# Reading a nanobody interface on an NTF2 family protein

A histidine, able both to stack and to hydrogen-bond, sits among hydrophobic strand residues at the site studied here. The target is a nuclear transport factor 2 (NTF2) family protein from a Myxococcales bacterium, and the binder is a nanobody. Every structure and outcome below is a computed prediction, with no experimental measurement behind it.

Target sequence: MPHDSSDLTALLDRVEALEAIEAIKRLKARYWYSCDQKDVEAVRACFADGVVEIDYDGPASTLQHRDELYDVFQELGCKPNIVEVHHGSAPQIERVDETHGTGVWGLVYDLIDTERKTMHRVGGYYHDRYERIDGAWKIRATRFRVVSVVALRYESEGDVKLLLAGNALPAPRQGD

Starting nanobody: EVQLVESGGGLVQAGGSLRLSCVASGITLDSFYLAWYRQPPGNERDWVATIFGIFKLYADSVKGRFTVSRDNAKNTLYLQMNSLEPEDTATYYCWDEDYDIWGQGTLVTVSS

Numbering is sequential along each chain and follows no antibody scheme. All substitutions are in the binder, and each candidate is built on the baseline, the best design so far.

## 1. Phe32→Leu

Consider Phe32→Leu in CDR1. Does it raise, lower or preserve binding?

It is predicted to preserve it, and the baseline stays. Phe32 rests against the target's Leu111 and His120. The leucine cannot be placed reliably, but the tie suggests that an aromatic ring is not essential here.

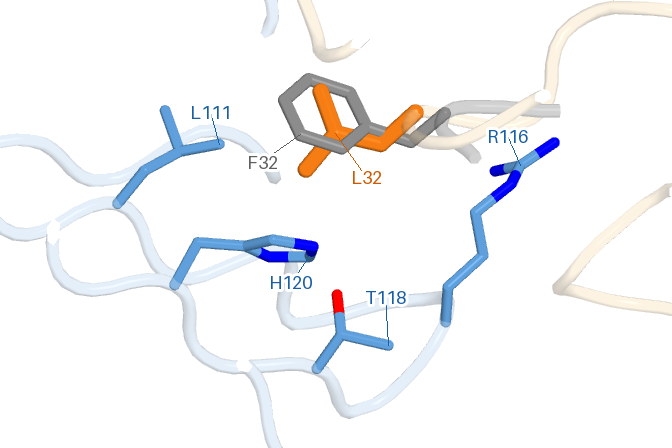
Phe32→Leu, with the old side chain in gray, the new one in orange and target Leu111 and His120 in blue. Here and below, any dashes link polar atoms that lie close in one sampled model; the text goes by what most predictions agree on, which may be fewer bonds.

## 2. Tyr58→Phe

What is the binding consequence of Tyr58→Phe in CDR2?

Predicted binding is essentially unaltered, so tyrosine stays. Tyr58 only grazes target Asp57 and Pro59, which may be why its hydroxyl is dispensable, though the candidate's pose is uncertain.

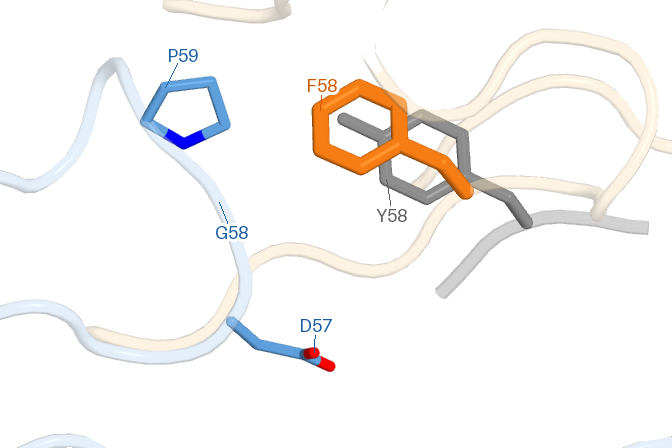
Tyr58→Phe beside target Asp57, Gly58 and Pro59.

## 3. Phe52→Leu + Lys56→Arg

How does Phe52→Leu + Lys56→Arg, both in CDR2, alter recognition of the target?

Modelled recognition improves, and this becomes the baseline. Leu52 keeps the phenylalanine's contacts with target Val122 and Val149 but gives up His120. Where Lys56 merely brushes the target, Arg56 lies against Asp57 and forms a backbone-to-backbone hydrogen bond with Tyr56. Binder Tyr58 also settles against target Asp57, and binder Glu97 gains a backbone hydrogen bond to target Arg153. Neither substitution can be credited alone.

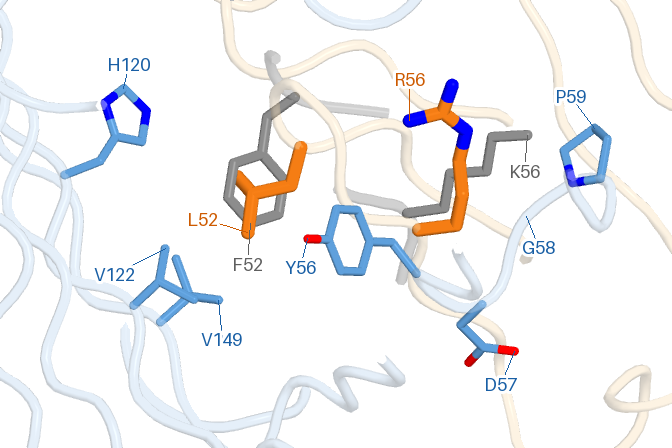
Phe52→Leu + Lys56→Arg with target Tyr56, Asp57, His120, Val122 and Val149.

## 4. Leu52→Ile

Where does Leu52→Ile land relative to the baseline?

It is predicted to be on par, and leucine stays. Leu52 presses against target Val122 and Val149, while isoleucine only skims these and Val146. The valine patch appears to tolerate either hydrophobic shape.

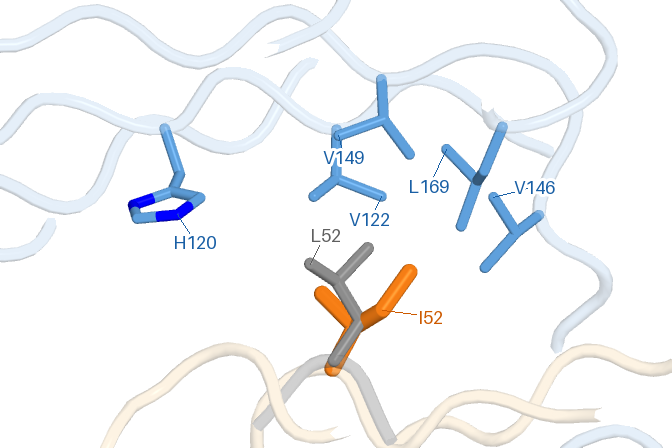
Leu52→Ile near target Val122, Val146 and Val149.

## 5. Leu52→Gly

Is Leu52→Gly likely to gain or lose affinity?

It is expected to lose affinity and is set aside. No dependable pose emerges, but glycine has no side chain to cover target Val122 and Val149, and it may also loosen CDR2.

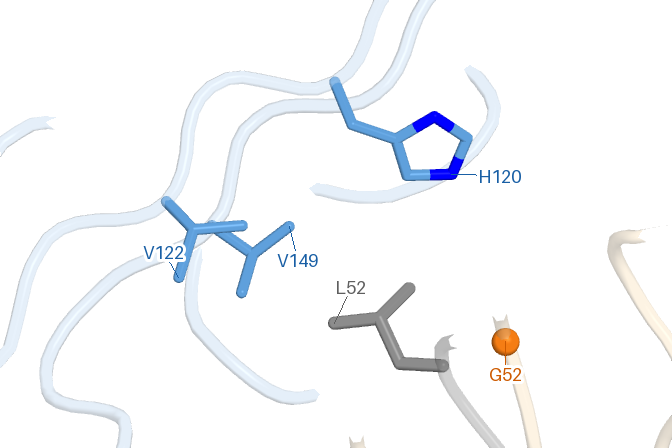
Leu52→Gly with target His120, Val122 and Val149.

## 6. Asp30→Tyr + Tyr33→Leu + Leu52→Tyr + Glu97→Ser

Consider Asp30→Tyr + Tyr33→Leu + Leu52→Tyr + Glu97→Ser, spanning all three CDRs. Does binding rise, fall or hold?

Predicted binding falls, so the baseline stands. In the baseline, Asp30 forms salt bridges with target Lys79 and Arg116, and Glu97 hydrogen-bonds to target His120. Tyr33 meets target Leu164 and Leu169, while Leu52 covers the valine patch. Removing two acids probably sacrifices their polar contacts, but with an unresolved pose and four substitutions, the cause stays open.

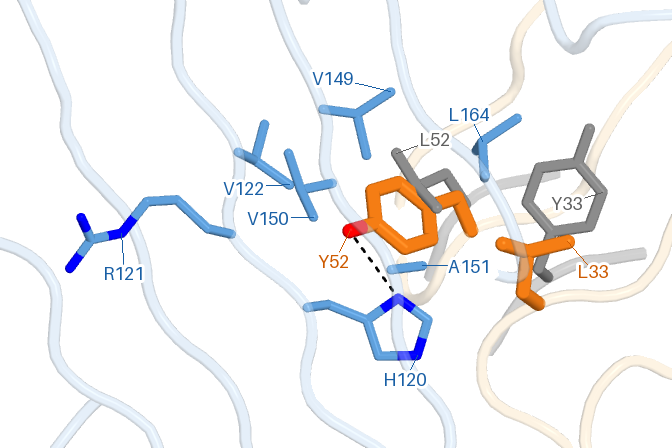
Leu52→Tyr + Tyr33→Leu with target His120, Val122, Val149 and Leu164.

## 7. Ile54→Thr

What does Ile54→Thr in CDR2 mean for binding?

Computed binding is reduced, and isoleucine stays. Ile54 nestles against target Tyr56 and Leu76. Threonine's placement is uncertain, but a polar hydroxyl plausibly suits this greasy surface poorly.

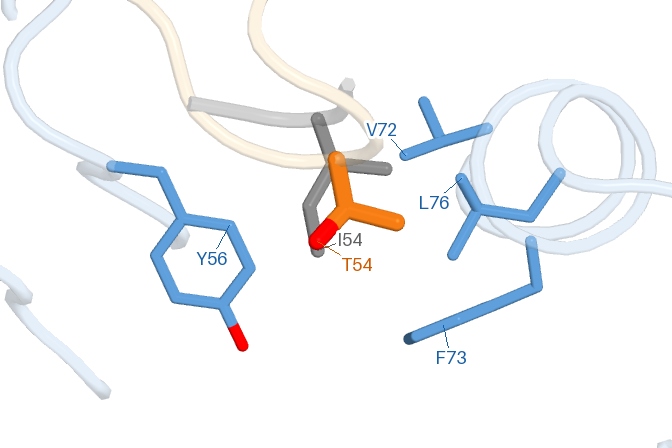
Ile54→Thr with target Tyr56, Val72, Phe73 and Leu76.

## 8. Asp98→Ala

How does Asp98→Ala in CDR3 affect recognition?

Recognition is predicted to improve, and Ala98 joins the baseline. The aspartate's salt bridge to target Arg116 disappears, yet alanine still leans on that arginine and adds a backbone hydrogen bond to target Arg153. A salt bridge must repay the cost of stripping water from its charges, so this one may contribute little, and a smaller side chain may let the backbone settle better.

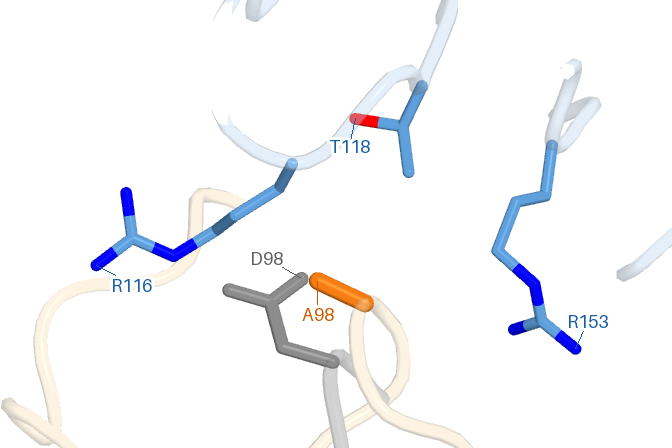
Asp98→Ala with target Arg116, Thr118 and Arg153.

## 9. Asp30→Ser + Phe32→Leu + Tyr33→Trp + Ala98→Asp

Where does Asp30→Ser + Phe32→Leu + Tyr33→Trp + Ala98→Asp stand against the baseline?

It falls far below in the prediction and is dropped. Serine cannot reproduce the salt bridges from Asp30 to target Lys79 and Arg116, and Asp98 reverses the previous gain. Leucine replaces a ring touching target Tyr109, Leu111 and His120, while tryptophan adds bulk beside target Leu164. Without a trustworthy pose, any of these might contribute.

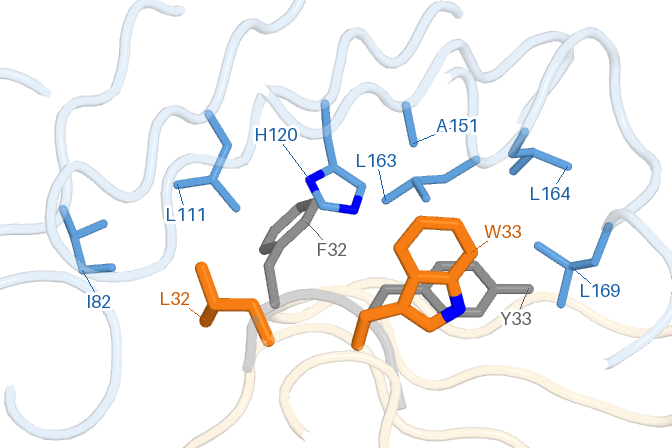
Phe32→Leu + Tyr33→Trp with target Leu111, His120, Leu164 and Leu169.

## 10. Phe32→Leu + Tyr33→Leu + Thr50→Tyr + Gly53→Phe

Is Phe32→Leu + Tyr33→Leu + Thr50→Tyr + Gly53→Phe likely to gain or lose affinity?

A large gain is predicted, and all four are carried forward. In CDR2, Phe53 reaches target Leu76, Gly77, Glu84 and Leu111, where glycine hardly makes contact. Tyr50 replaces an unengaged threonine, lying on target Leu169 and hydrogen-bonding to the backbone of target Asn167.

In CDR1, Leu32 fits against target Ile82, Leu111, Asp113 and His120, while Leu33 trades the tyrosine's packing against target Leu164 for glancing contacts. Binder Asp30 loses its bridge to target Lys79, and binder Leu52 shifts from target Val122 to His120. The new rings plausibly fill unused space, though neither is tested alone. Both CDR1 substitutions also appear in losing candidates, so a group's loss need not condemn each member.

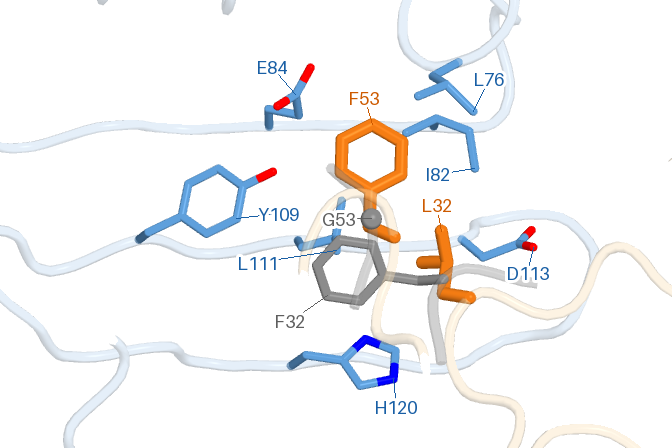
Phe32→Leu + Gly53→Phe with target Leu76, Ile82, Glu84, Leu111 and His120.

## 11. Leu32→Ala + Ala35→Pro + Ile54→Val + Tyr99→Thr

Consider Leu32→Ala + Ala35→Pro + Ile54→Val + Tyr99→Thr. Does it raise, lower or preserve binding?

It lowers predicted binding sharply and is discarded. Ala32 leaves the leucine's niche around target Leu111 and touches Arg116 instead. Val54 still meets target Tyr56, whereas Pro35 and Thr99 make no lasting contact. Despite new polar contacts from CDR1, binder Tyr50 loses its hydrogen bond to target Asn167. The emptied niche, or proline distorting the backbone, could be responsible.

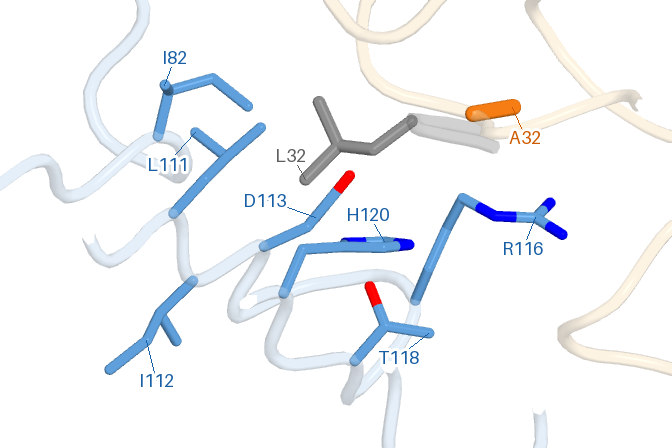
Leu32→Ala with target Ile82, Leu111, Asp113, Arg116 and His120.

## 12. Ile54→Val

What is the binding consequence of Ile54→Val alone?

Computed binding is about the same, and isoleucine stays. Both side chains contact target Tyr56, so this substitution alone is unlikely to explain the previous loss. Valine resembles threonine in shape, which suggests that polarity is threonine's drawback, although the two are tested on different baselines.

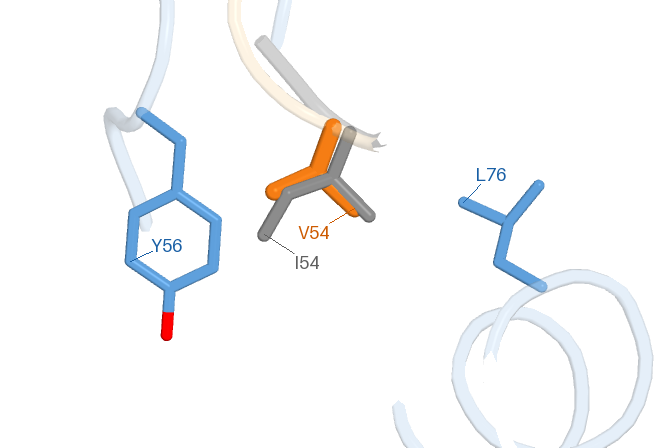
Ile54→Val beside target Tyr56 and Leu76.

## 13. Tyr99→Ile

How does Tyr99→Ile in CDR3 change recognition?

Modelled recognition improves, making this the baseline. Local contacts do not explain why: tyrosine grazes target Arg116, and isoleucine grazes target Arg153. The benefit may be indirect, since binder Thr28 gains a backbone hydrogen bond to target Arg116, binder Trp95 meets target Leu169, and binder Glu97 hydrogen-bonds to target Thr118.

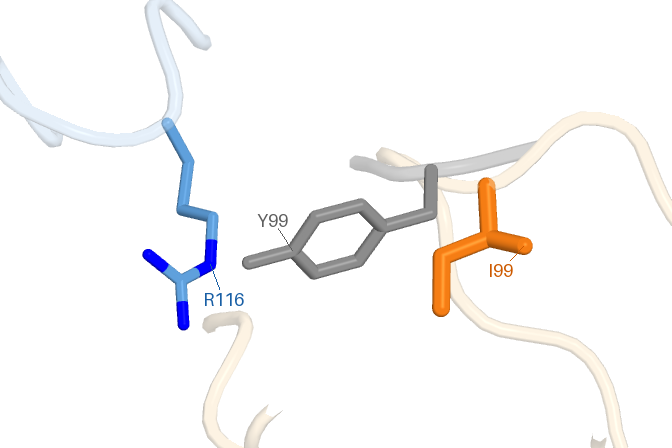
Tyr99→Ile beside target Arg116.

## 14. Leu33→His + Glu97→Leu

Where does Leu33→His + Glu97→Leu land relative to the baseline?

It is predicted to land far below and is rejected. Glu97 hydrogen-bonds to target Thr118 and His120, with a backbone bond to Arg153, whereas Leu97 simply rests on target Leu163. His33, more engaged than the leucine, contacts target Asp113 and His120 and bonds to Thr118, but binder Tyr50 loses its hold on target Asn167. The new contacts apparently fail to replace the old network, though neither substitution is isolated.

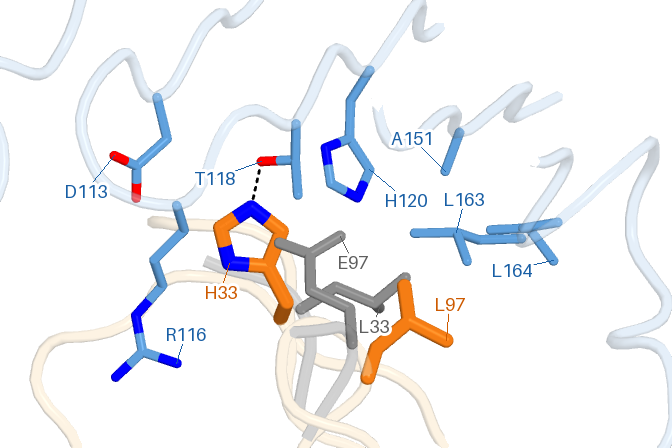
Leu33→His + Glu97→Leu with target Asp113, Thr118, His120 and Leu163.

## 15. Ile54→Met + Asp100→Ala

Is Ile54→Met + Asp100→Ala likely to gain or lose affinity?

Probably neither: predicted affinity holds, and the baseline stays. Met54 keeps the contact with target Tyr56 and extends to Leu69 and Val72, while Ala100 in CDR3 forfeits salt bridges to target Arg153 and Lys161. The effects may cancel, or both may be small.

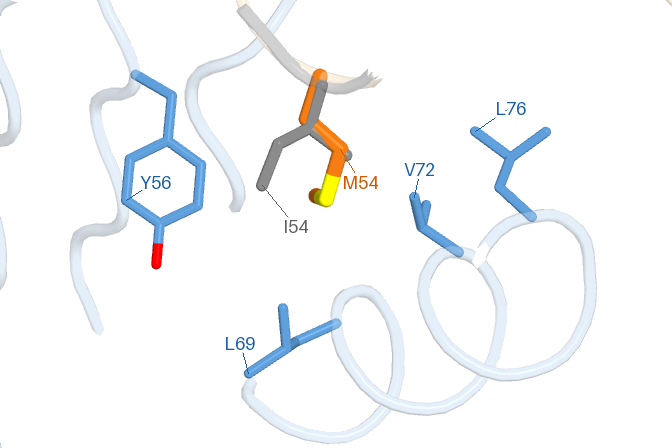
Ile54→Met with target Tyr56, Leu69, Val72 and Leu76.

## What this target wants

The best design is candidate 13, predicted to bind far better than the start, with a confidently modelled interface. It carries Phe32→Leu + Tyr33→Leu + Thr50→Tyr + Phe52→Leu + Gly53→Phe + Lys56→Arg + Asp98→Ala + Tyr99→Ile.

Final nanobody: EVQLVESGGGLVQAGGSLRLSCVASGITLDSLLLAWYRQPPGNERDWVAYILFIFRLYADSVKGRFTVSRDNAKNTLYLQMNSLEPEDTATYYCWDEAIDIWGQGTLVTVSS

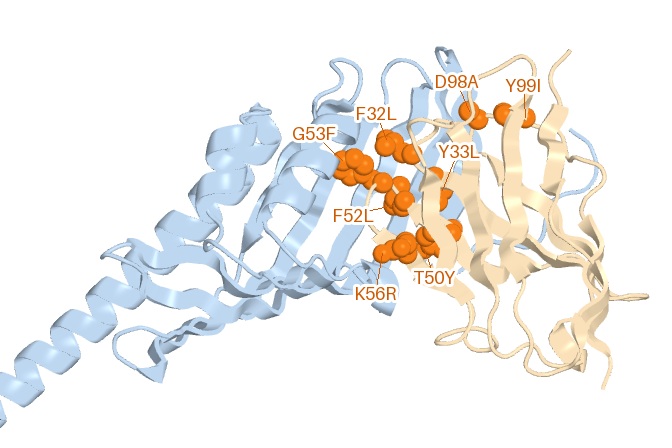
The final complex, with the target pale blue, the binder pale orange and side chains that differ from the start as orange spheres.

The predictions favor a hydrophobic core built around CDR2: rings at binder positions 50, 53 and 55, leucine or isoleucine at 52, and a nonpolar side chain at 54. Beside it, Leu32 fills the niche by target Leu111 and His120, while framework Tyr37, Trp47 and Trp102 cover the target loop around Leu169 and Pro172.

Polar contacts are favored selectively. The best design keeps Asp30 facing target Arg116, Glu97 bonding to target Thr118 and His120, and Asp100 bridging target Arg153 and Lys161, though the last may be dispensable. Alanine is preferred to aspartate at 98, and isoleucine to tyrosine at 99.

The predictions disfavor glycine at 52 and threonine at 54. Less certainly, because these appear only in combinations, they argue against alanine at 32, proline at 35 and removing the acids at 30 or 97.